Q: An aspartate sits among several other acidic residues on a helix of our target, a Pseudomonas protein of the peptidase inhibitor I78 family.

The target reads: MDRLTDEQVIDDFQHIIGQKYSQAILHEVQQESGRPVRAGHYGTTDYCPERINLEMDDQDAITGITFG

The starting nanobody reads: EVQLQESGGGLVQAGGSLRLSCAASGSISSIIQTGWYRQAPGKQREVVAVISSRGKTAYVDSVKGRFTISRDNAKNTVYLQMNSLKPEDTAVYYCNVREGYVRGYQEWGKGTLVTVSS

Structure prediction before any mutation:
Amino acid sequence: MDRLTDEQVIDDFQHIIGQKYSQAILHEVQQESGRPVRAGHYGTTDYCPERINLEMDDQDAITGITFG
Amino acid sequence: EVQLQESGGGLVQAGGSLRLSCAASGSISSIIQTGWYRQAPGKQREVVAVISSRGKTAYVDSVKGRFTISRDNAKNTVYLQMNSLKPEDTAVYYCNVREGYVRGYQEWGKGTLVTVSS
Repeated sequence: MDRLTDEQVIDDFQHIIGQKYSQAILHEVQQESGRPVRAGHYGTTDYCPERINLEMDDQDAITGITFG
Repeated sequence: EVQLQESGGGLVQAGGSLRLSCAASGSISSIIQTGWYRQAPGKQREVVAVISSRGKTAYVDSVKGRFTISRDNAKNTVYLQMNSLKPEDTAVYYCNVREGYVRGYQEWGKGTLVTVSS
């Protein structure tokens, strides 16, 4: 299965920035990108180069997309 | 590393317009997204608008139709055109860049104050 690159993920999912997080958004990003997705705040320092991280504020709005 | 310089902030009356600029220099070839965030007193920083390296944009709902993000590749500068300004748009506006190669790497500008008087 071809996985989307970081740049393709940004291009394809830029529209979710500013929206309220939902599990449906997480599953869509995971399905369409072919990559594992983590949302919210995490206490770990692990590095996973294929992982997409959905950053969120305290009102559950998605504020950014990062990788690793 | 990337260096960011914001400009264009100031005091404006409600209904007015401002254009913010964010000039990027240094190792800019790795940037995959540039954006504007803002922080009002007593609030957390929030996203305002973002633009990808391929030109795709997104906006928070409260600014859609009023703000436009754009990029001038020749000047390595990203702009935020802010029209129909409201007092609730008052905040320090920060430029942000994100890199796709370096894990979680991002840079923030020092911020530029926008004050909208009623």

What are we working from?

A: A nanobody with no reliable pose on the target. Every structure and outcome here is a computed prediction, with no assay behind it. Each swap changes the nanobody and is judged against the baseline, the best design so far. Numbering runs sequentially along each chain, without an antibody scheme.

Q: What about valine 50 to glycine, in CDR2, where no contacts can yet be assigned?

A: The predicted effect is negative. The pose remains uncertain, so contacts offer no explanation.

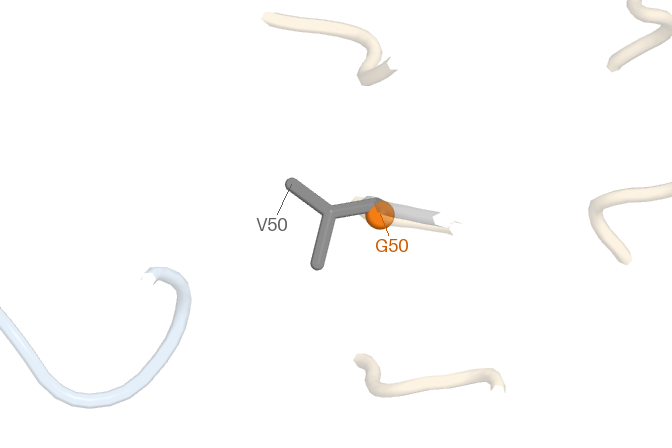
Valine 50 to glycine, with the old side chain gray and the new residue orange; target residues are blue in close-ups, but none is near enough here. These views use one predicted model apiece and draw its polar contacts as dashes; the description keeps to bonds found in a majority of the models.

Q: And serine 52 to threonine, also in CDR2 and without known partners?

A: The modelled interface deteriorates. With neither version placed reliably, the cause is unclear.

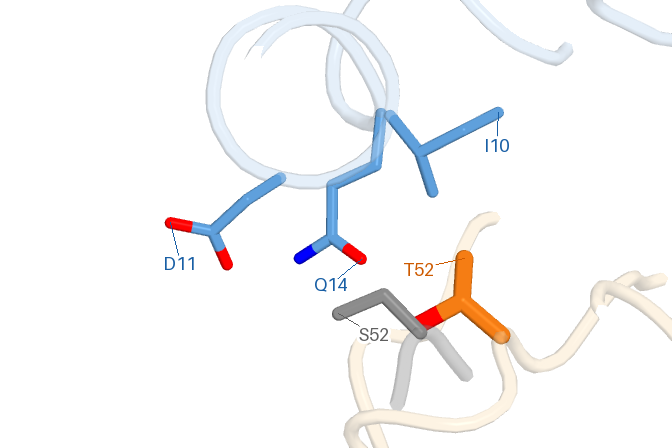
Serine 52 to threonine, with target Ile10, Asp11 and Gln14.

Q: Ala58 in CDR2 has no defined contacts either. What does alanine 58 to glycine do?

A: The modelled interface improves greatly, making this the baseline. A credible pose appears, with Gly58 grazing the target's Gln14, His15 and Ile17. Losing the methyl group may allow a closer approach, or free the backbone to adjust.

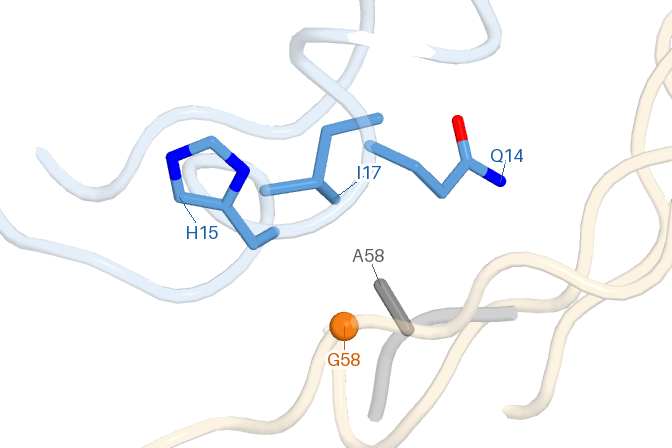
Alanine 58 to glycine, with target Gln14, His15 and Ile17.

Q: Val50 now rests against the target's Gln14 and Ile17. How does valine 50 to phenylalanine fare?

A: The predicted effect is strongly negative. The pose becomes unreliable, perhaps because the ring is too large for the space valine fills.

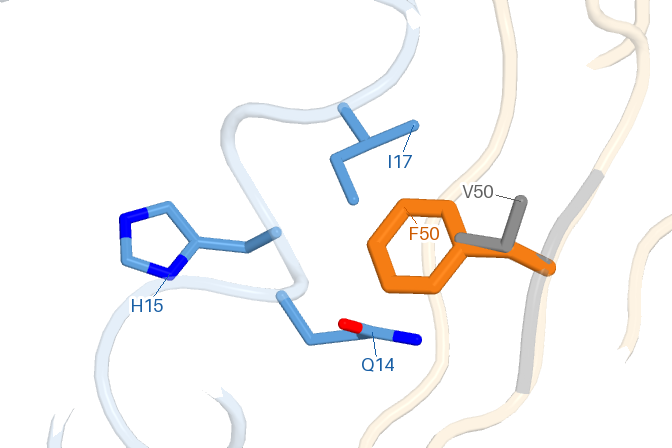
Valine 50 to phenylalanine, with target Gln14, His15 and Ile17.

Q: In CDR3, Arg98 forms a salt bridge with target Glu55 and a hydrogen bond to the Thr63 backbone. What about arginine 98 to tyrosine?

A: The modelled interface deteriorates sharply, leaving no dependable pose. Tyrosine cannot supply the positive charge that Glu55 probably favors.

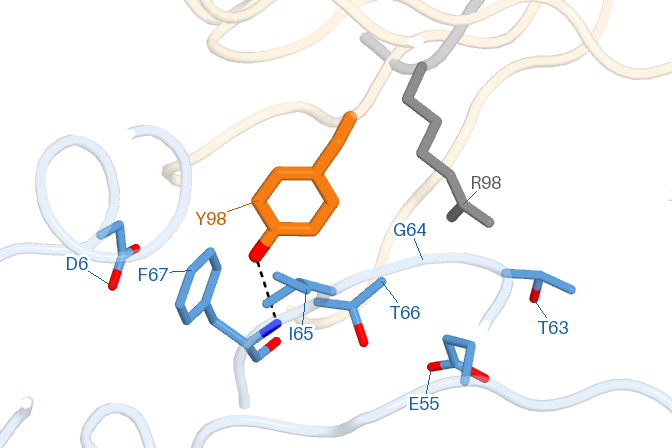
Arginine 98 to tyrosine, with target Glu55, Thr63 and neighbors.

Q: Lys56 in CDR2 lies against the target's Asp11 and Gln14. What follows from lysine 56 to leucine?

A: A large negative predicted effect, and an uncertain pose. Leucine can pack, but it likely lacks the reach and charge that suit this acidic helix.

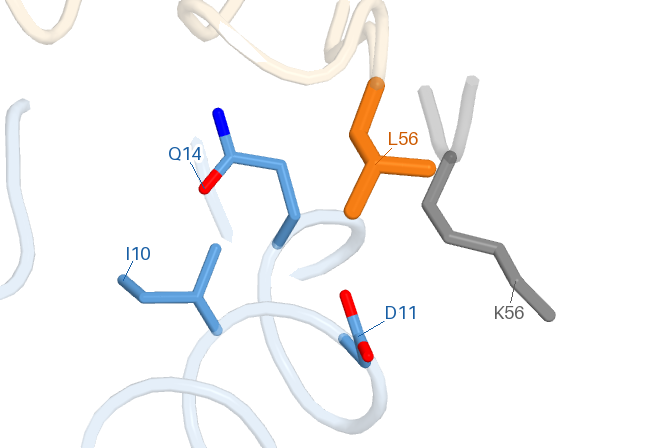
Lysine 56 to leucine, with target Ile10, Asp11 and Gln14.

Q: Its neighbor Thr57 only brushes target Gln14 and His15. And threonine 57 to histidine?

A: The modelled interface deteriorates. Histidine brushes the same pair, but the nanobody's Tyr59 backbone and Asp61 lose their hydrogen bonds to target Gln19. The swap may shift that stretch of the nanobody.

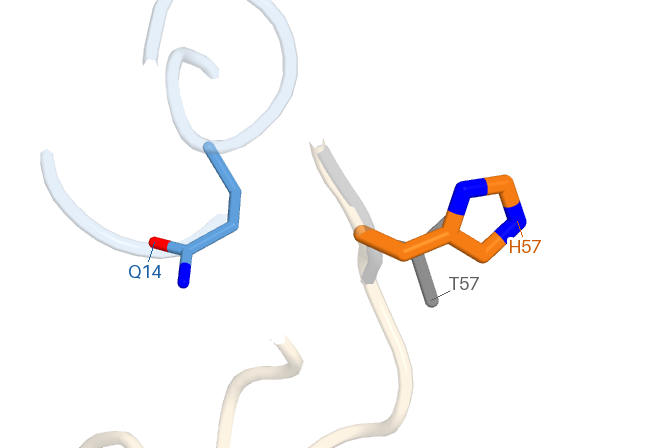
Threonine 57 to histidine, with target Gln14.

Q: Gln33 in CDR1 packs and hydrogen bonds with target Gln14. What happens with glutamine 33 to lysine?

A: The predicted effect is markedly negative, and no trustworthy pose remains. An amide both donates and accepts hydrogen bonds, whereas lysine only donates and brings a charge, which may suit Gln14 poorly.

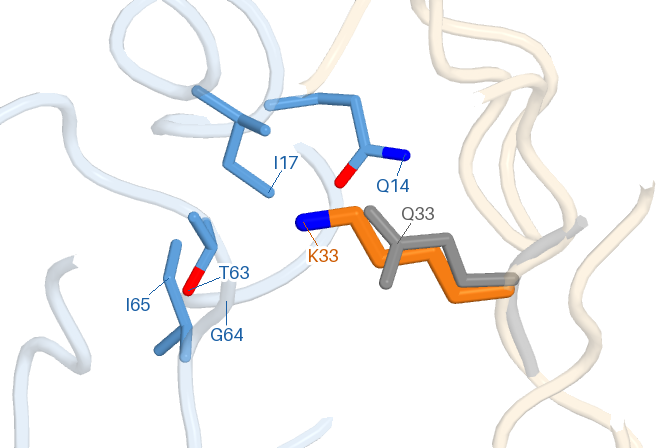
Glutamine 33 to lysine, with target Gln14, Ile17 and Thr63.

Q: Arg54 in CDR2 leans on target Glu7 and Asp11, forming a salt bridge with the latter. How about arginine 54 to isoleucine?

A: The modelled interface deteriorates badly and the pose is in doubt. A short hydrocarbon presumably offers little to two carboxylates.

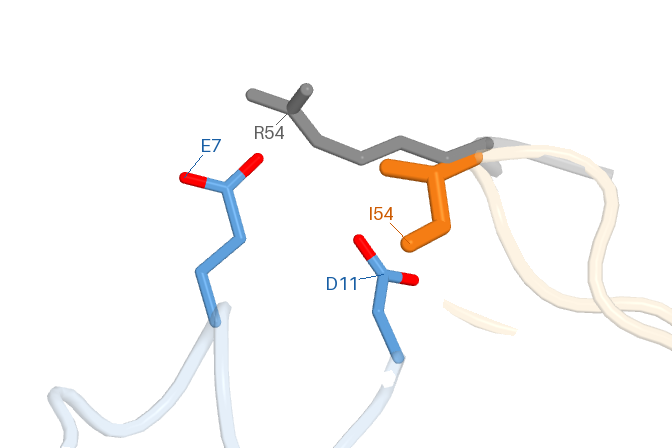
Arginine 54 to isoleucine, with target Glu7 and Asp11.

Q: And arginine 54 to asparagine, beside those same acids?

A: Here too the predicted effect is strongly negative, with no settled pose. Polarity alone seems unable to replace arginine's length and charge.

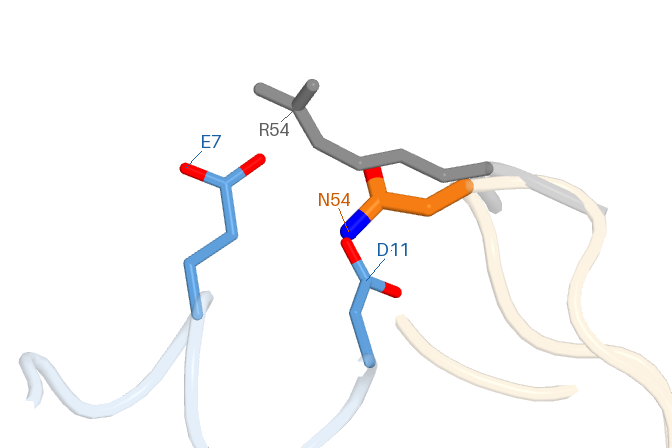
Arginine 54 to asparagine, with target Glu7 and Asp11.

Q: Back at Val50, against target Gln14 and Ile17, what does valine 50 to glutamate do?

A: The modelled interface deteriorates severely, losing its defined pose. Burying a charge beside Ile17 is probably costly.

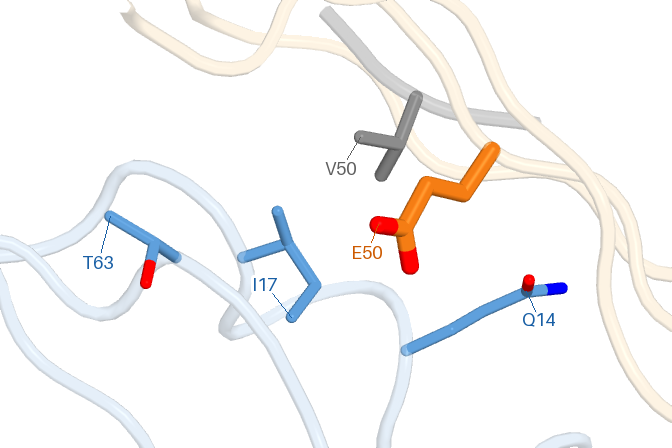
Valine 50 to glutamate, with target Gln14, Ile17 and Thr63.

Q: Ile32 in CDR1 packs against target Ile10. What comes of isoleucine 32 to leucine?

A: The predicted effect is positive, and Leu32 joins Gly58 in the baseline. It touches Glu7 as well as Ile10, so its different branching may fit the helix better. The gain comes even though the nanobody's Arg98 loses its bond to the target's Thr63 backbone, and its Tyr101 leaves target Asp6 and Glu7.

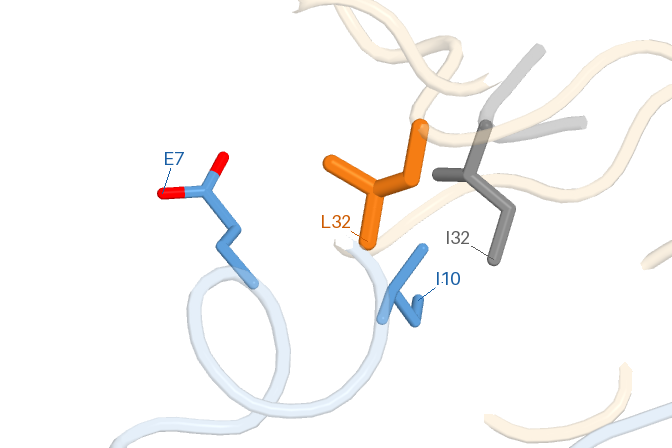
Isoleucine 32 to leucine, with target Glu7 and Ile10.

Q: Lys56 still sits on target Asp11 and Gln14. What about lysine 56 to threonine?

A: The modelled interface deteriorates steeply, and the nanobody cannot be placed with confidence. Threonine, like leucine, is shorter and neutral, suggesting that length, charge or both matter.

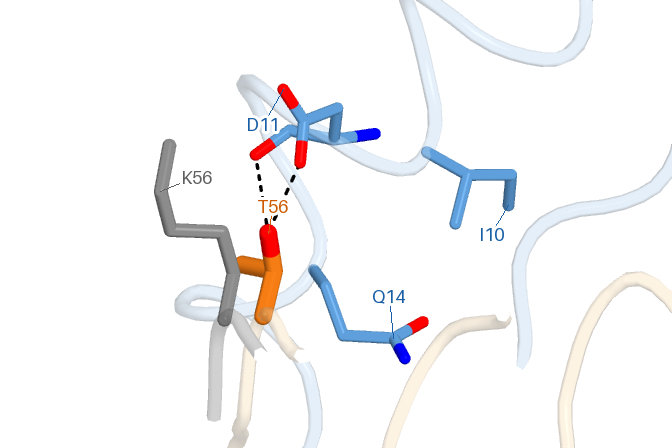
Lysine 56 to threonine, with target Ile10, Asp11 and Gln14.

Q: Arg54 now packs on target Asp11 and keeps its salt bridge there. And arginine 54 to glycine?

A: The predicted effect is heavily negative. A pose survives, with the Gly54 backbone hydrogen bonding to Asp11, but that apparently cannot replace the long, charged side chain.

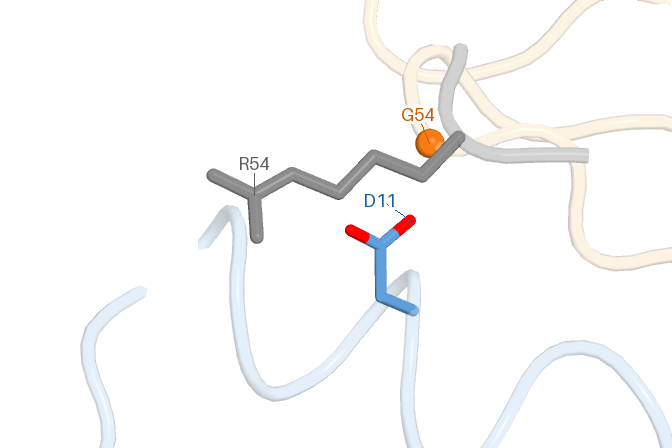
Arginine 54 to glycine, with target Asp11.

Q: Thr57 remains in light contact with target Gln14 and His15. How does threonine 57 to isoleucine go?

A: The modelled interface deteriorates greatly, though those light contacts persist. The nanobody's Arg54 gains packing and a salt bridge with target Glu7, and its Tyr101 gains a backbone hydrogen bond with target Phe67. However, Leu32 leaves Glu7, and both bonds to target Gln19 disappear, as with histidine. Threonine may help hold that edge in place.

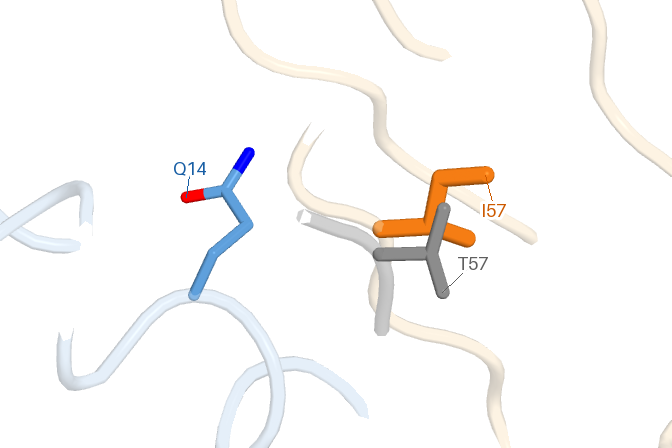
Threonine 57 to isoleucine, with target Gln14.

Q: With Leu32 present, Val50 still meets target Gln14 and Ile17. What does valine 50 to glutamate do on this baseline?

A: Its predicted effect is again strongly negative, with no reliable pose. The partly nonpolar patch seems just as unsuited to a charge.

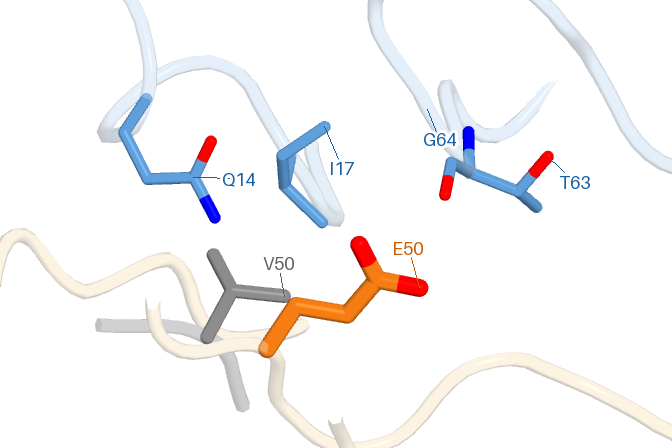
Valine 50 to glutamate, with target Gln14, Ile17, Thr63 and Gly64.

Q: Ser52 hydrogen bonds to target Asp11. What about serine 52 to aspartate?

A: The modelled interface deteriorates drastically and the pose becomes uncertain. Two carboxylates would likely repel. Since threonine also fared worse earlier, space may be tight too.

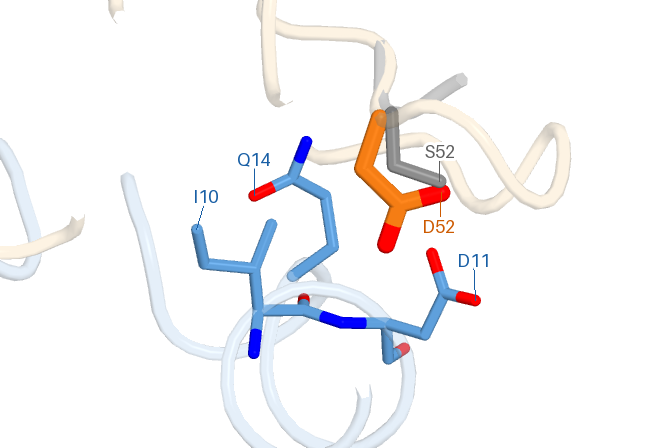
Serine 52 to aspartate, with target Ile10, Asp11 and Gln14.

Q: Gly104 in CDR3 has no consistent contact with the target. What does glycine 104 to asparagine bring?

A: A large positive predicted effect, so it enters the baseline. Asn104 packs against target Thr66 and hydrogen bonds to the Phe67 backbone, plausibly anchoring CDR3 to that strand. In CDR2, Ser52 gains packing and Lys56 a salt bridge with target Asp11, while Val50 loses touch with Gln14.

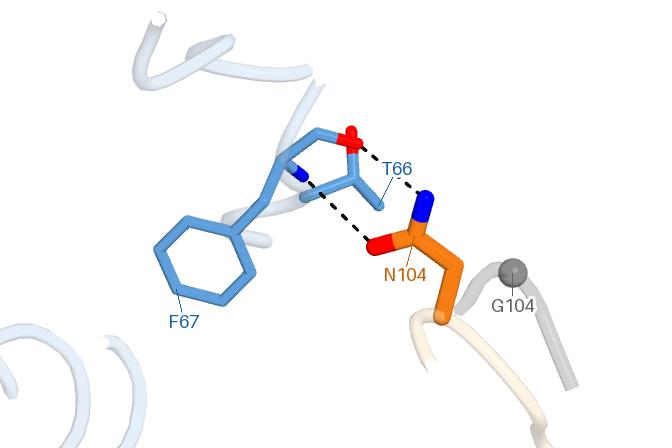
Glycine 104 to asparagine, with target Thr66 and Phe67.

Q: Which design comes out best overall?

A: The one combining Leu32, Gly58 and Asn104. Its modelled interface is confidently placed and far better than at the start.

Its sequence is: EVQLQESGGGLVQAGGSLRLSCAASGSISSILQTGWYRQAPGKQREVVAVISSRGKTGYVDSVKGRFTISRDNAKNTVYLQMNSLKPEDTAVYYCNVREGYVRNYQEWGKGTLVTVSS

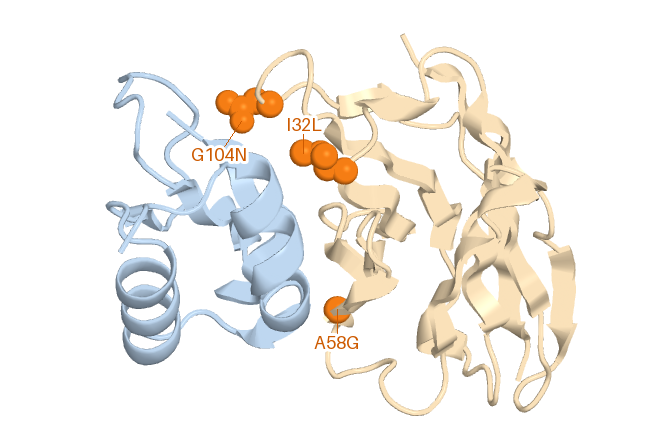
The final complex, with the target pale blue, the nanobody pale orange and the changed side chains as orange spheres.

Q: So what does this target want from a binder?

A: Around the helix's Asp11, the predictions favor a small hydroxyl at nanobody position 52 and long, positive side chains at 54 and 56. In the final model, Lys56 holds the salt bridge and Arg54 packs. They also favor leucine at 32 against target Glu7 and Ile10, an amide at 33 for Gln14, and a compact hydrophobe at 50 for Ile17. Glycine at 58 and threonine at 57 suit the stretch where the nanobody's Tyr59 pairs with the Ile17 backbone.

Along the target's strands, they favor arginine at 98 for Glu55 and asparagine at 104 for Thr66 and Phe67. The nanobody's Arg103 also reaches target Asp6, Tyr47, Pro49 and Phe67, while framework Tyr37 and Val47 meet Thr63 and Gln44 meets Asp57 and Asp58, though no step tests these.

The predictions argue against acids at 50 or 52, a bulky ring at 50, lysine at 33, larger residues at 57, and removing the positive side chains at 54, 56 or 98.